# Side-chain recognition in a minibinder for importin beta-like SAD2

The target was importin beta-like SAD2 isoform X1 from Ipomoea nil, possibly a single domain of it.

Target sequence: MNEVENEDLVSTLETIVDKFGEEMAPYALGLCQNLAAAFWKCINTAEADDPGALAAVGCLRAISTILESVSRLPHLFEQIEPTLFPIMRRMLTSDGQDVYEEVLEIVSYMTFYSPKISMNMWSLWPLMMEALADGAIDYFPNILVPLDNYMSRSTEHDLNYHG

Starting minibinder sequence: MSEEERALREYQRREFSELKPLLIELIPELAEDIEEFRDFLRENPNASEEDRERYERRIRNYTALIARFRHLIGLIEEFERQR

Predicted structure:
């Protein structure tokens, strides 16, 4: 899929979510679950050939599209997190070199739109720190987006927002 | 403060204290790379327009990274003051 088709899909899903709201939440969760299952099949079978890696990228990009489309339903992110957390945990290591940018985008949506950052999500922080320490400069912009989300959410609690 | 909230604050403090020196150390390395890219452009006036734009884009991107590192360092220092 190209960027134009992805933007049209996002706009369409956002319109549906605006109109139907919480009724779409089970469908978004189910789609994420199906895409995560497809992702694991791609990863587990694509050891010698790029076709599996390209399909895995497609699954993650579709998940990102869904997350962006349902950003107005922040509690849905808490329901989706158990499905996505194993992917994020595994693919933020050297095992995920082929999908690293796509996984970081998912982490950025989870840390930005969720009502709060869970302890499971915080456990991903050291993995991103290792990537910075390894000096993979080409990935630094991708890593800094979710890191900024973690840090900004941490400082907001001291701005007398407990009202 | 709940025991869970206290544990999270201690975890954050430890992790942020490890991130700050890494960011400080990486800034001069990025600045050296920027100078290498500028040196290439200066030393190769006959480089193709495509190569020149690639190096100029690298310089812009690395410059933006340094600014984002300084921003994060500022956020960490703000967090440290909140004790």
């Amino acid at each position: 899929m190209n960027e134009v088709e992805n933007e049209d899909l996002v706009s369409t899903l956002e319109t549906i979510v605006d109109k139907f709201g919480e009724e779409m939440a089970p469908y978004a969760l189910g789609l994420c679950q199906n895409l995560a299952a497809a992702f694991w099949k791609c990863i587990n079978t694509a050891e010698a050939d790029d076709p599996g890696a390209l399909a895995a990228v497609g699954c993650l990009r579709a998940i990102s599209t869904i997350l962006e489309s349902v950003s107005r339903l922040p509690h849905l992110f808490e329901q989706i997190e158990p499905t996505l957390f194993p992917i994020m945990r595994r693919m933020l290591t050297s095992d995920g070199q082929d999908v690293y940018e796509e996984v970081l985008e998912i982490v950025s949506y989870m840390t930005f739109y969720s009502p709060k950052i869970s302890m499971n999500m915080w456990s991903l922080w050291p993995l991103m720190m290792e990537a910075l320490a390894d000096g993979a400069i080409d990935y630094f912009p991708n890593i800094l987006v979710p890191l900024d989300n973690y840090m900004s959410r941490s400082t907001e609690h001291d701005l007398n927002y407990h009202g | 403060m709940s025991e869970e909230e206290r544990a999270l604050r201690e975890y954050q403090r430890r992790e942020f204290s490890e991130l700050k020196p890494l960011l400080i150390e990486l800034i001069p390395e990025l600045a050296e790379d920027i100078e290498e890219f500028r040196d290439f452009l200066r030393e190769n006036p006959n480089a193709s327009e495509e190569d020149r734009e690639r190096y100029e884009r690298r310089i812009r991107n690395y410059t933006a990274l340094i600014a984002r590192f300084r921003h994060l360092i500022g956020l960490i220092e703000e967090f440290e003051r909140q004790r």

All structures, and all judgments of whether a mutation helped, hurt or preserved binding, were computed rather than measured.

## Step 1: L65->G

The binder's L65, in helix 2, rested against the target's F140 and P141. Replacing it with glycine was predicted to destabilize the complex, and the starting design was kept. The variant had no reliable binding pose. Glycine probably left this nonpolar patch uncovered, and its flexibility may also have weakened the helix.

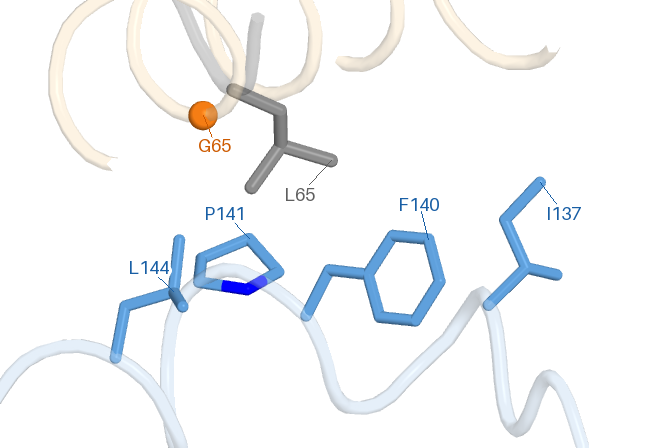
L65->G near the target's F140, P141 and L144, with the old side chain gray, the new one orange and target residues blue. Dashes in these pictures mark polar contacts in a single prediction; some don't hold up in repeat predictions, and the text doesn't count them.

## Step 2: L65->G and R68->H

The same glycine mutation was paired with a change at the binder's R68, which lay against the target's L144 and hydrogen-bonded to its backbone. The pair ranked worse than the starting design and was dropped. Placement on the target was again uncertain. Since glycine alone had been unfavorable, this said little about histidine.

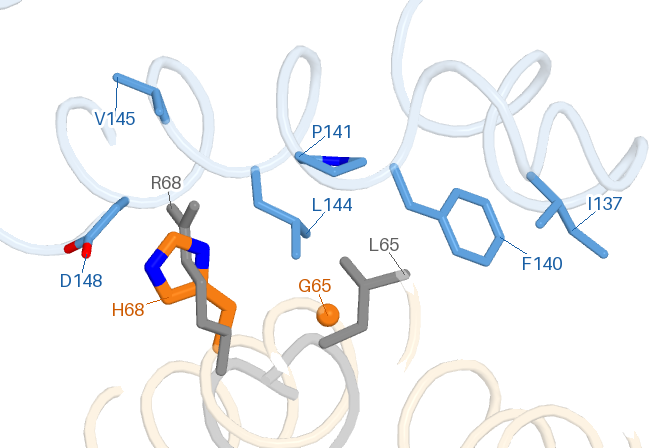
R68->H and L65->G beside the target's F140, P141, L144 and D148.

## Step 3: E15->I, L65->R and I76->N

In binder helix 1, E15 leaned on the target's W125 and hydrogen-bonded to it. In helix 2, L65 covered the target's F140 and P141, and I76 met its M151. These mutations were predicted to impair binding and were discarded. No dependable pose emerged. Losing a hydrogen bond and putting polar groups against nonpolar surfaces were both plausible costs.

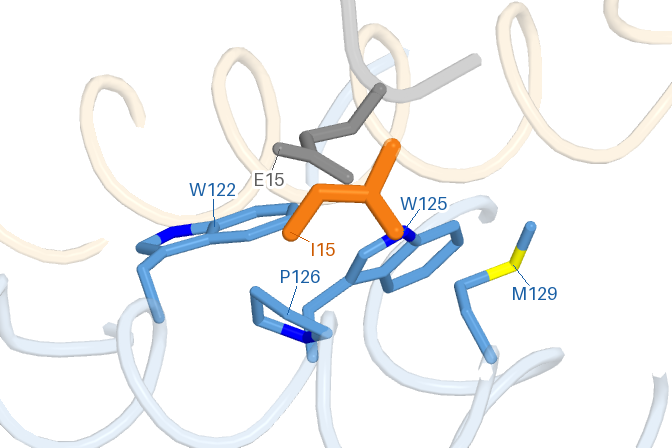
E15->I, with the variant laid onto the earlier design's pose, near the target's W122, W125 and P126.

## Step 4: Y62->E, R68->Y and L72->Y

Along binder helix 2, Y62 touched the target's I137, R68 its L144, and L72 its D148 and M151. The variant ranked worse, leaving the starting design in place. Its position on the target was unresolved. Tyrosines a turn apart may have crowded the interface, or glutamate may have suited the nonpolar I137 poorly.

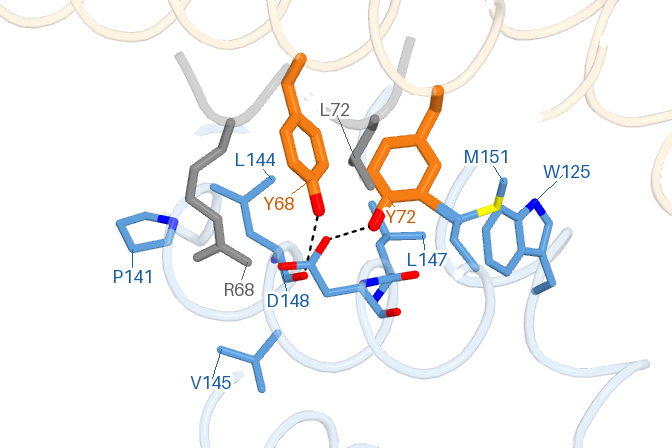
L72->Y and R68->Y near the target's L144, D148 and M151.

## Step 5: L19->A, N61->M and L75->I

The binder's L19, in helix 1, contacted the target's W125 and M129. In helix 2, N61 had no lasting partner and L75 lay on the target's M151. Together the mutations were predicted to stabilize the complex, and this became the best design so far.

The binder's M61 now reached the target's P141, I75 stayed on M151, and A19 retained only M129. The new nonpolar contact may have outweighed the smaller side chain at 19 and the loss of the binder's E15 hydrogen bond, although no mutation was tested alone.

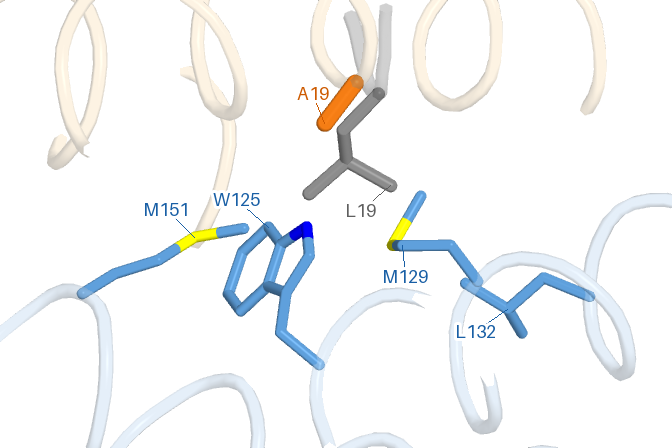
L19->A near the target's W125, M129 and L132.

## Step 6: R9->Y, L26->A and Q82->K

The binder's R9 and Q82 only grazed the target's H157 and T155, respectively, while L26, in helix 1, sat against its F140. The combination was predicted to diminish binding sharply and was rejected. It could not be placed reliably. Shortening L26 was a likely contributor, since that residue had the firmest contact to lose.

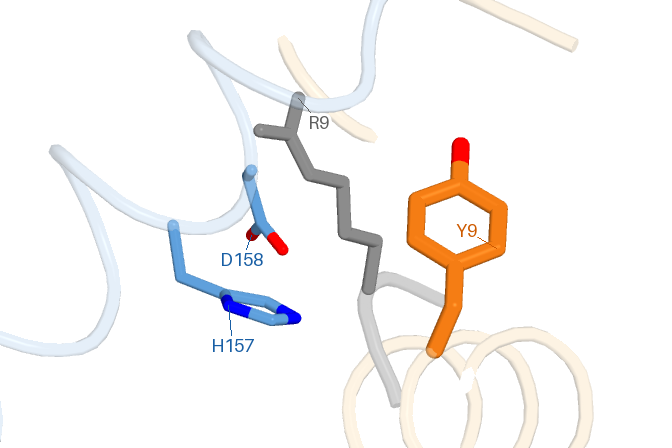
R9->Y near the target's H157 and D158.

## Step 7: R68->H and F69->M

In binder helix 2, R68 engaged the target's L144 and its backbone, while F69 lay against F140 and L144. This pair was predicted to improve binding greatly, and both mutations were carried forward.

The binder's H68 stayed on the target's L144 and formed a hydrogen bond to D148, while M69 kept the partners that phenylalanine had. A compact hydrogen-bond donor suits an acidic neighbor, and flexible methionine may have fitted the nonpolar surface better than a rigid ring. Their shares of the gain could not be separated.

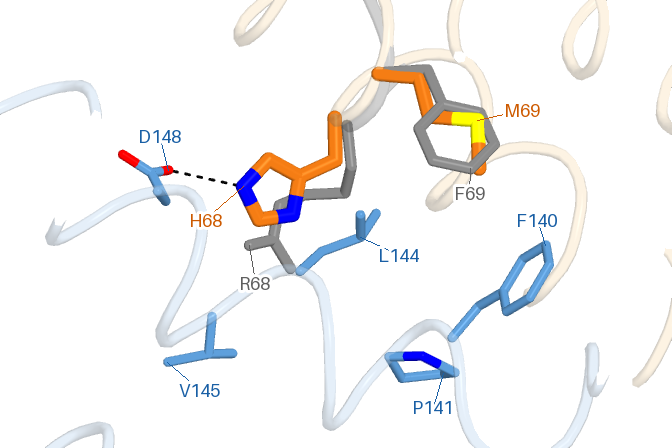
R68->H and F69->M beside the target's F140, L144 and D148.

## Step 8: Y11->F, Y62->H and E78->I

The binder's Y11, in helix 1, lay on the target's W122 and hydrogen-bonded to its backbone. In helix 2, Y62 touched the target's I137 and E78 brushed T155. The variant ranked better and became the best design so far.

The binder's F11 remained on W122 without the hydrogen bond, suggesting that the hydroxyl was dispensable. H62 kept the target's I137, although M61 lost a contact with it. The binder's I78 settled against T155, whose methyl group offers a nonpolar surface, and may have contributed to the gain.

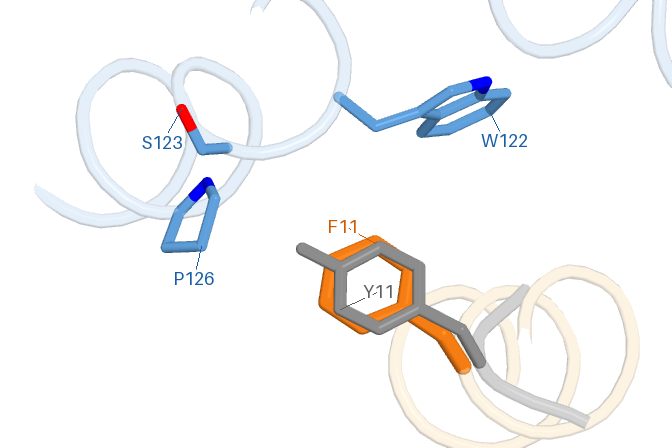
Y11->F near the target's W122, S123 and P126.

## Step 9: L22->H, L26->W and M61->A

The binder's L22 contacted the target's L132 and A133, L26 its L132 and F140, and M61 its P141. The changes were predicted to destabilize the complex severely and were not kept.

The binder's H22 held only A133, and A61 lost its partner. W26 hydrogen-bonded to the target's L132 backbone and spread over G135, I137 and F140. Elsewhere, the binder's L23 gained a contact, but L30 left I137, I78 left T155, and R58 lost a salt bridge to the target's D138. The bulky tryptophan may have won its contacts by displacing others.

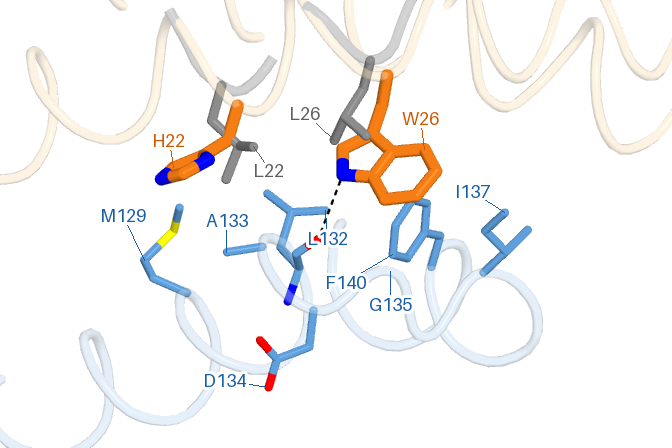
L26->W and L22->H near the target's L132, A133, I137 and F140.

## Step 10: E5->Q, F16->Y and Q82->D

The binder's E5 had no persistent contact, and Q82 skimmed the target's T155. F16, in helix 1, nestled among the target's W122, W125, M151 and S154. The variant ranked far worse and was discarded. No trustworthy pose was found. Suspicion fell mainly on tyrosine, whose hydroxyl would need room and a polar partner in a largely nonpolar pocket.

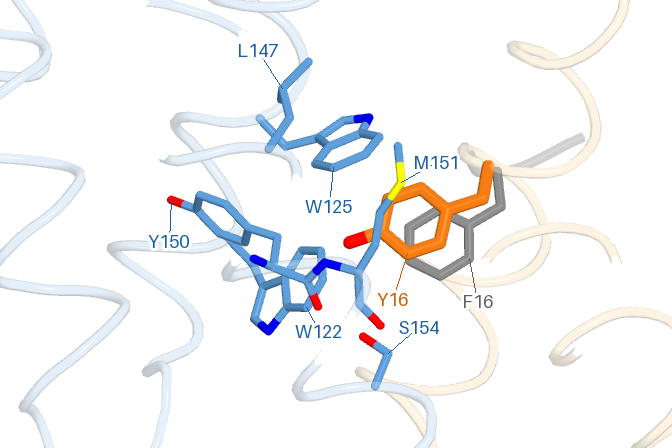
F16->Y, with the variant laid onto the earlier design's pose, among the target's W122, W125, M151 and S154.

## Step 11: F11->L

The binder's F11 rested on the target's W122. Leucine in its place was predicted to impair binding substantially, so phenylalanine stayed. L11 made only glancing contact with the target's M119 and W122, and the binder's distant I78 came away from T155. Tyrosine and phenylalanine had both engaged W122, which suggested that the site needed the reach and flat face of an aromatic ring.

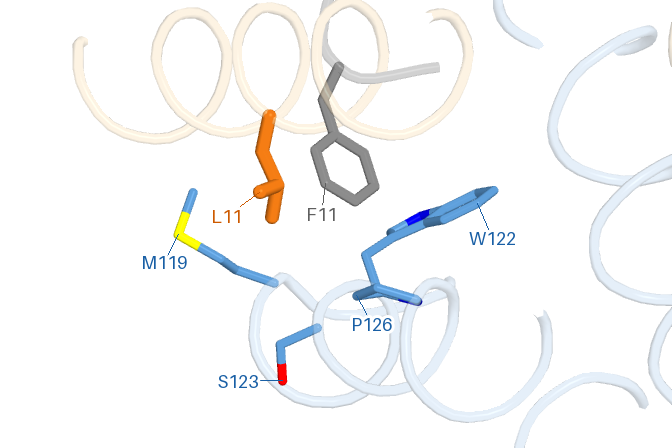
F11->L near the target's M119 and W122.

## Step 12: F16->R, L65->I and I75->K

The binder's F16 occupied the pocket beside the target's W122 and W125, L65 covered F140, P141 and L144, and I75 touched M151. A large loss of binding was predicted, and the mutations were dropped.

The binder's R16 kept M151 and hydrogen-bonded to S154 but left both tryptophans. K75 stayed on the target's M151, adding a salt bridge to D148 and a hydrogen bond to S152. The binder's I65 lost L144, L72 lost L144 and M151, and Q12 lost its hydrogen bond to S154. The new polar bonds apparently could not repay the lost nonpolar packing.

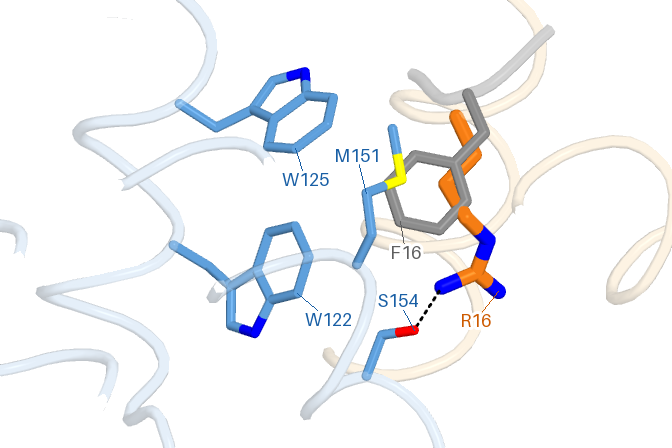
F16->R among the target's W122, W125, M151 and S154.

## Step 13: A7->G

The binder's A7, in helix 1, had no steady partner on the target. With glycine there, predicted binding was essentially unchanged, and alanine was retained. G7 also stayed clear of the target, which probably explained the tolerance, although the binder's L72 lost contact with the target's L144.

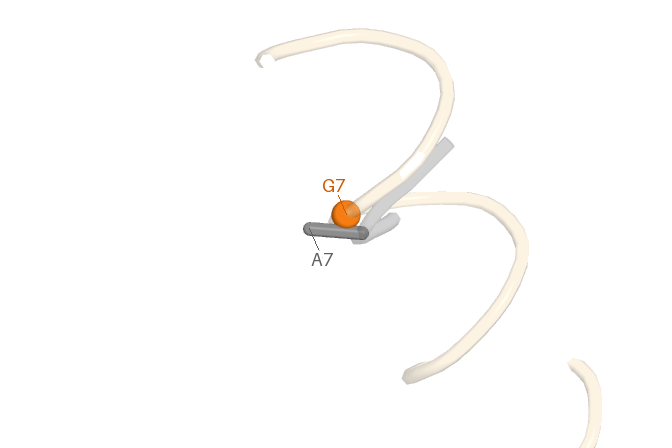
A7->G, with no target residue close enough to be drawn.

## Step 14: R9->L, H68->W and M69->F

The binder's R9 made no stable contact. H68 touched the target's L144 and hydrogen-bonded to D148, while M69 met F140 and L144. The variant ranked much worse than the best design so far and was set aside.

The binder's L9 only brushed H157. W68 lay against L144 and D148 without the hydrogen bond, and F69 exchanged F140 for L132. In binder helix 1, E15 gained the target's P126, but the Q12 and E15 hydrogen bonds disappeared and L22 left L132. Adjacent large rings may have shifted the way both helices sat.

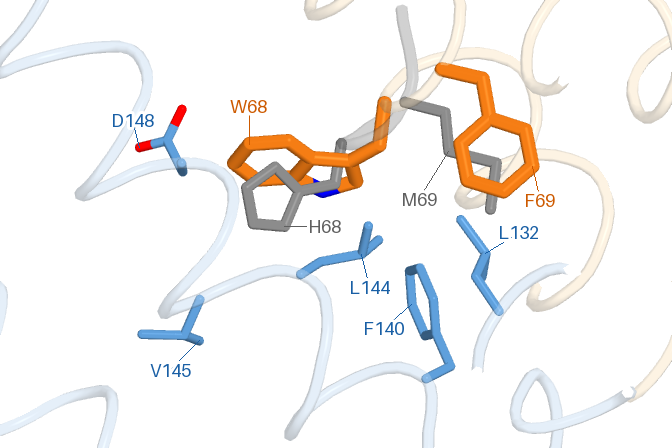
H68->W and M69->F near the target's L132, F140, L144 and D148.

## Step 15: P21->A

The binder's P21 lay within helix 1 and had no regular contact with the target. Alanine there was predicted to boost binding and was adopted. A21 made no steady contact either, so contacts did not explain the gain. Proline lacks the backbone NH needed for helical hydrogen bonding, and its removal may have steadied the helix.

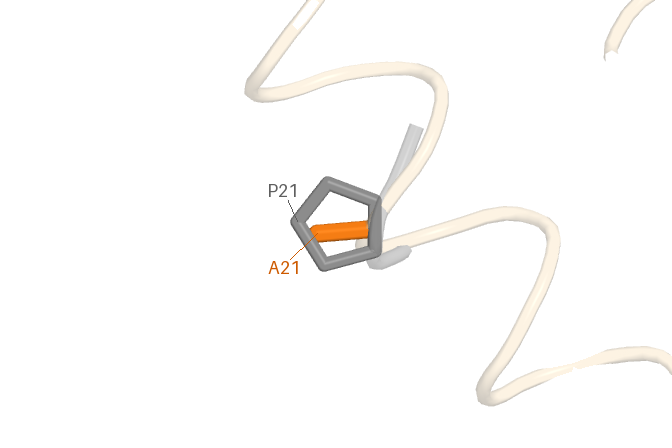
P21->A, with no target residue near enough to be shown.

## Step 16: R9->F, L22->I and L65->F

The binder's R9 grazed the target's S154, L22 touched L132 and A133, and L65 covered F140 and P141. The mutations were predicted to destabilize the complex markedly and were rejected.

The binder's F9 found no partner, I22 traded L132 for M129, and F65 kept leucine's partners. Its F11 gained the target's P126, but M61 left P141 and the Q12 and E15 hydrogen bonds were lost. The larger ring at 65 may have pushed the binder out of register, though it was not tested alone.

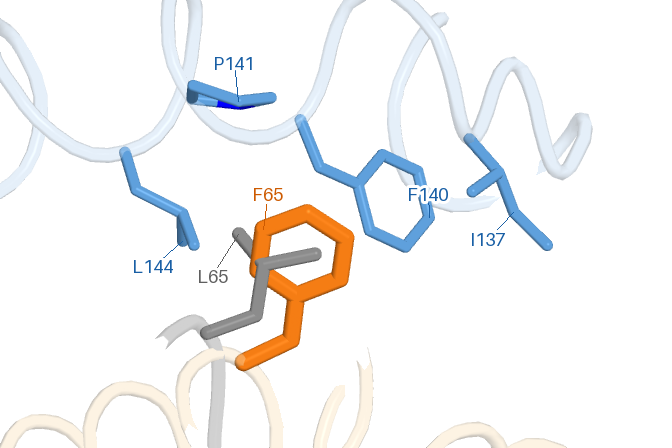
L65->F beside the target's F140, P141 and L144.

## Step 17: L22->A

The binder's L22, in helix 1, lay against the target's L132 and A133. The alanine variant ranked about the same, and leucine was retained. A22 had no steady contact, so this packing apparently contributed little. Lost packing at 22 was therefore unlikely to explain steps 9 and 16.

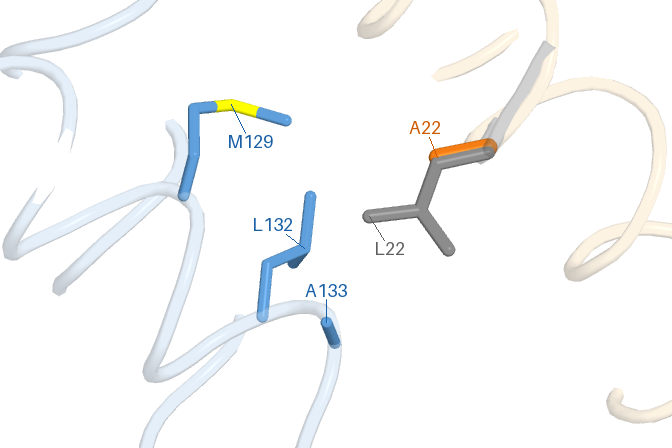
L22->A near the target's M129, L132 and A133.

## What the target wanted from a binder

The best design overall came from step 15. It carried Y11->F, L19->A, P21->A, N61->M, Y62->H, R68->H, F69->M, L75->I and E78->I, ranked far better than the start, and had a confidently modelled interface.

Final sequence: MSEEERALREFQRREFSEAKALLIELIPELAEDIEEFRDFLRENPNASEEDRERYERRIRMHTALIAHMRHLIGIIEIFERQR

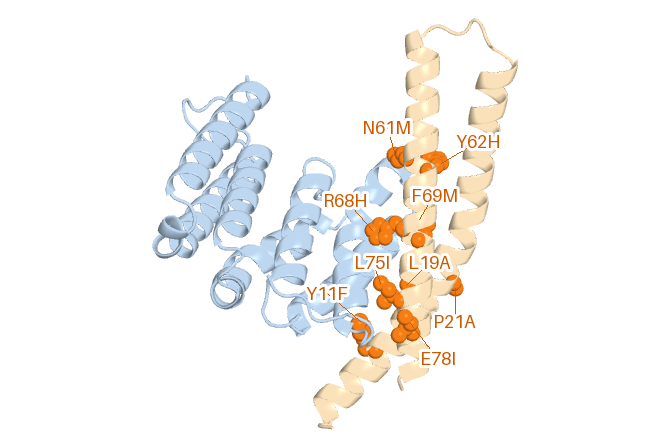
The final complex, with the target pale blue, the binder pale orange and side chains that differ from the start as orange spheres.

On binder helix 1, the predictions favored an aromatic ring at 11 against the target's W122 and phenylalanine at 16 among W122, W125 and M151. They also favored leucine at 26 against the target's L132 and F140, and alanine over proline at 21. The binder's Q12 and E15 supplied hydrogen bonds to the target's S154 and W125, while positions 7 and 22 tolerated smaller residues.

On binder helix 2, the predictions favored leucine at 65 and methionines at 61 and 69 over the target's F140, P141 and L144, with histidine at 68 bonding to D148. Aliphatic side chains at binder positions 72, 75, 76 and 78 covered the target's M151 and T155.

The clearest changes to avoid, each tested alone, were glycine at binder position 65 and leucine at 11. Combined mutations also argued, less directly, against polar groups at 16 and larger rings at 26, 65 and 68. Overall, the predictions favored closely fitted nonpolar side chains on regular helices, with polar bonds added only where that packing was preserved.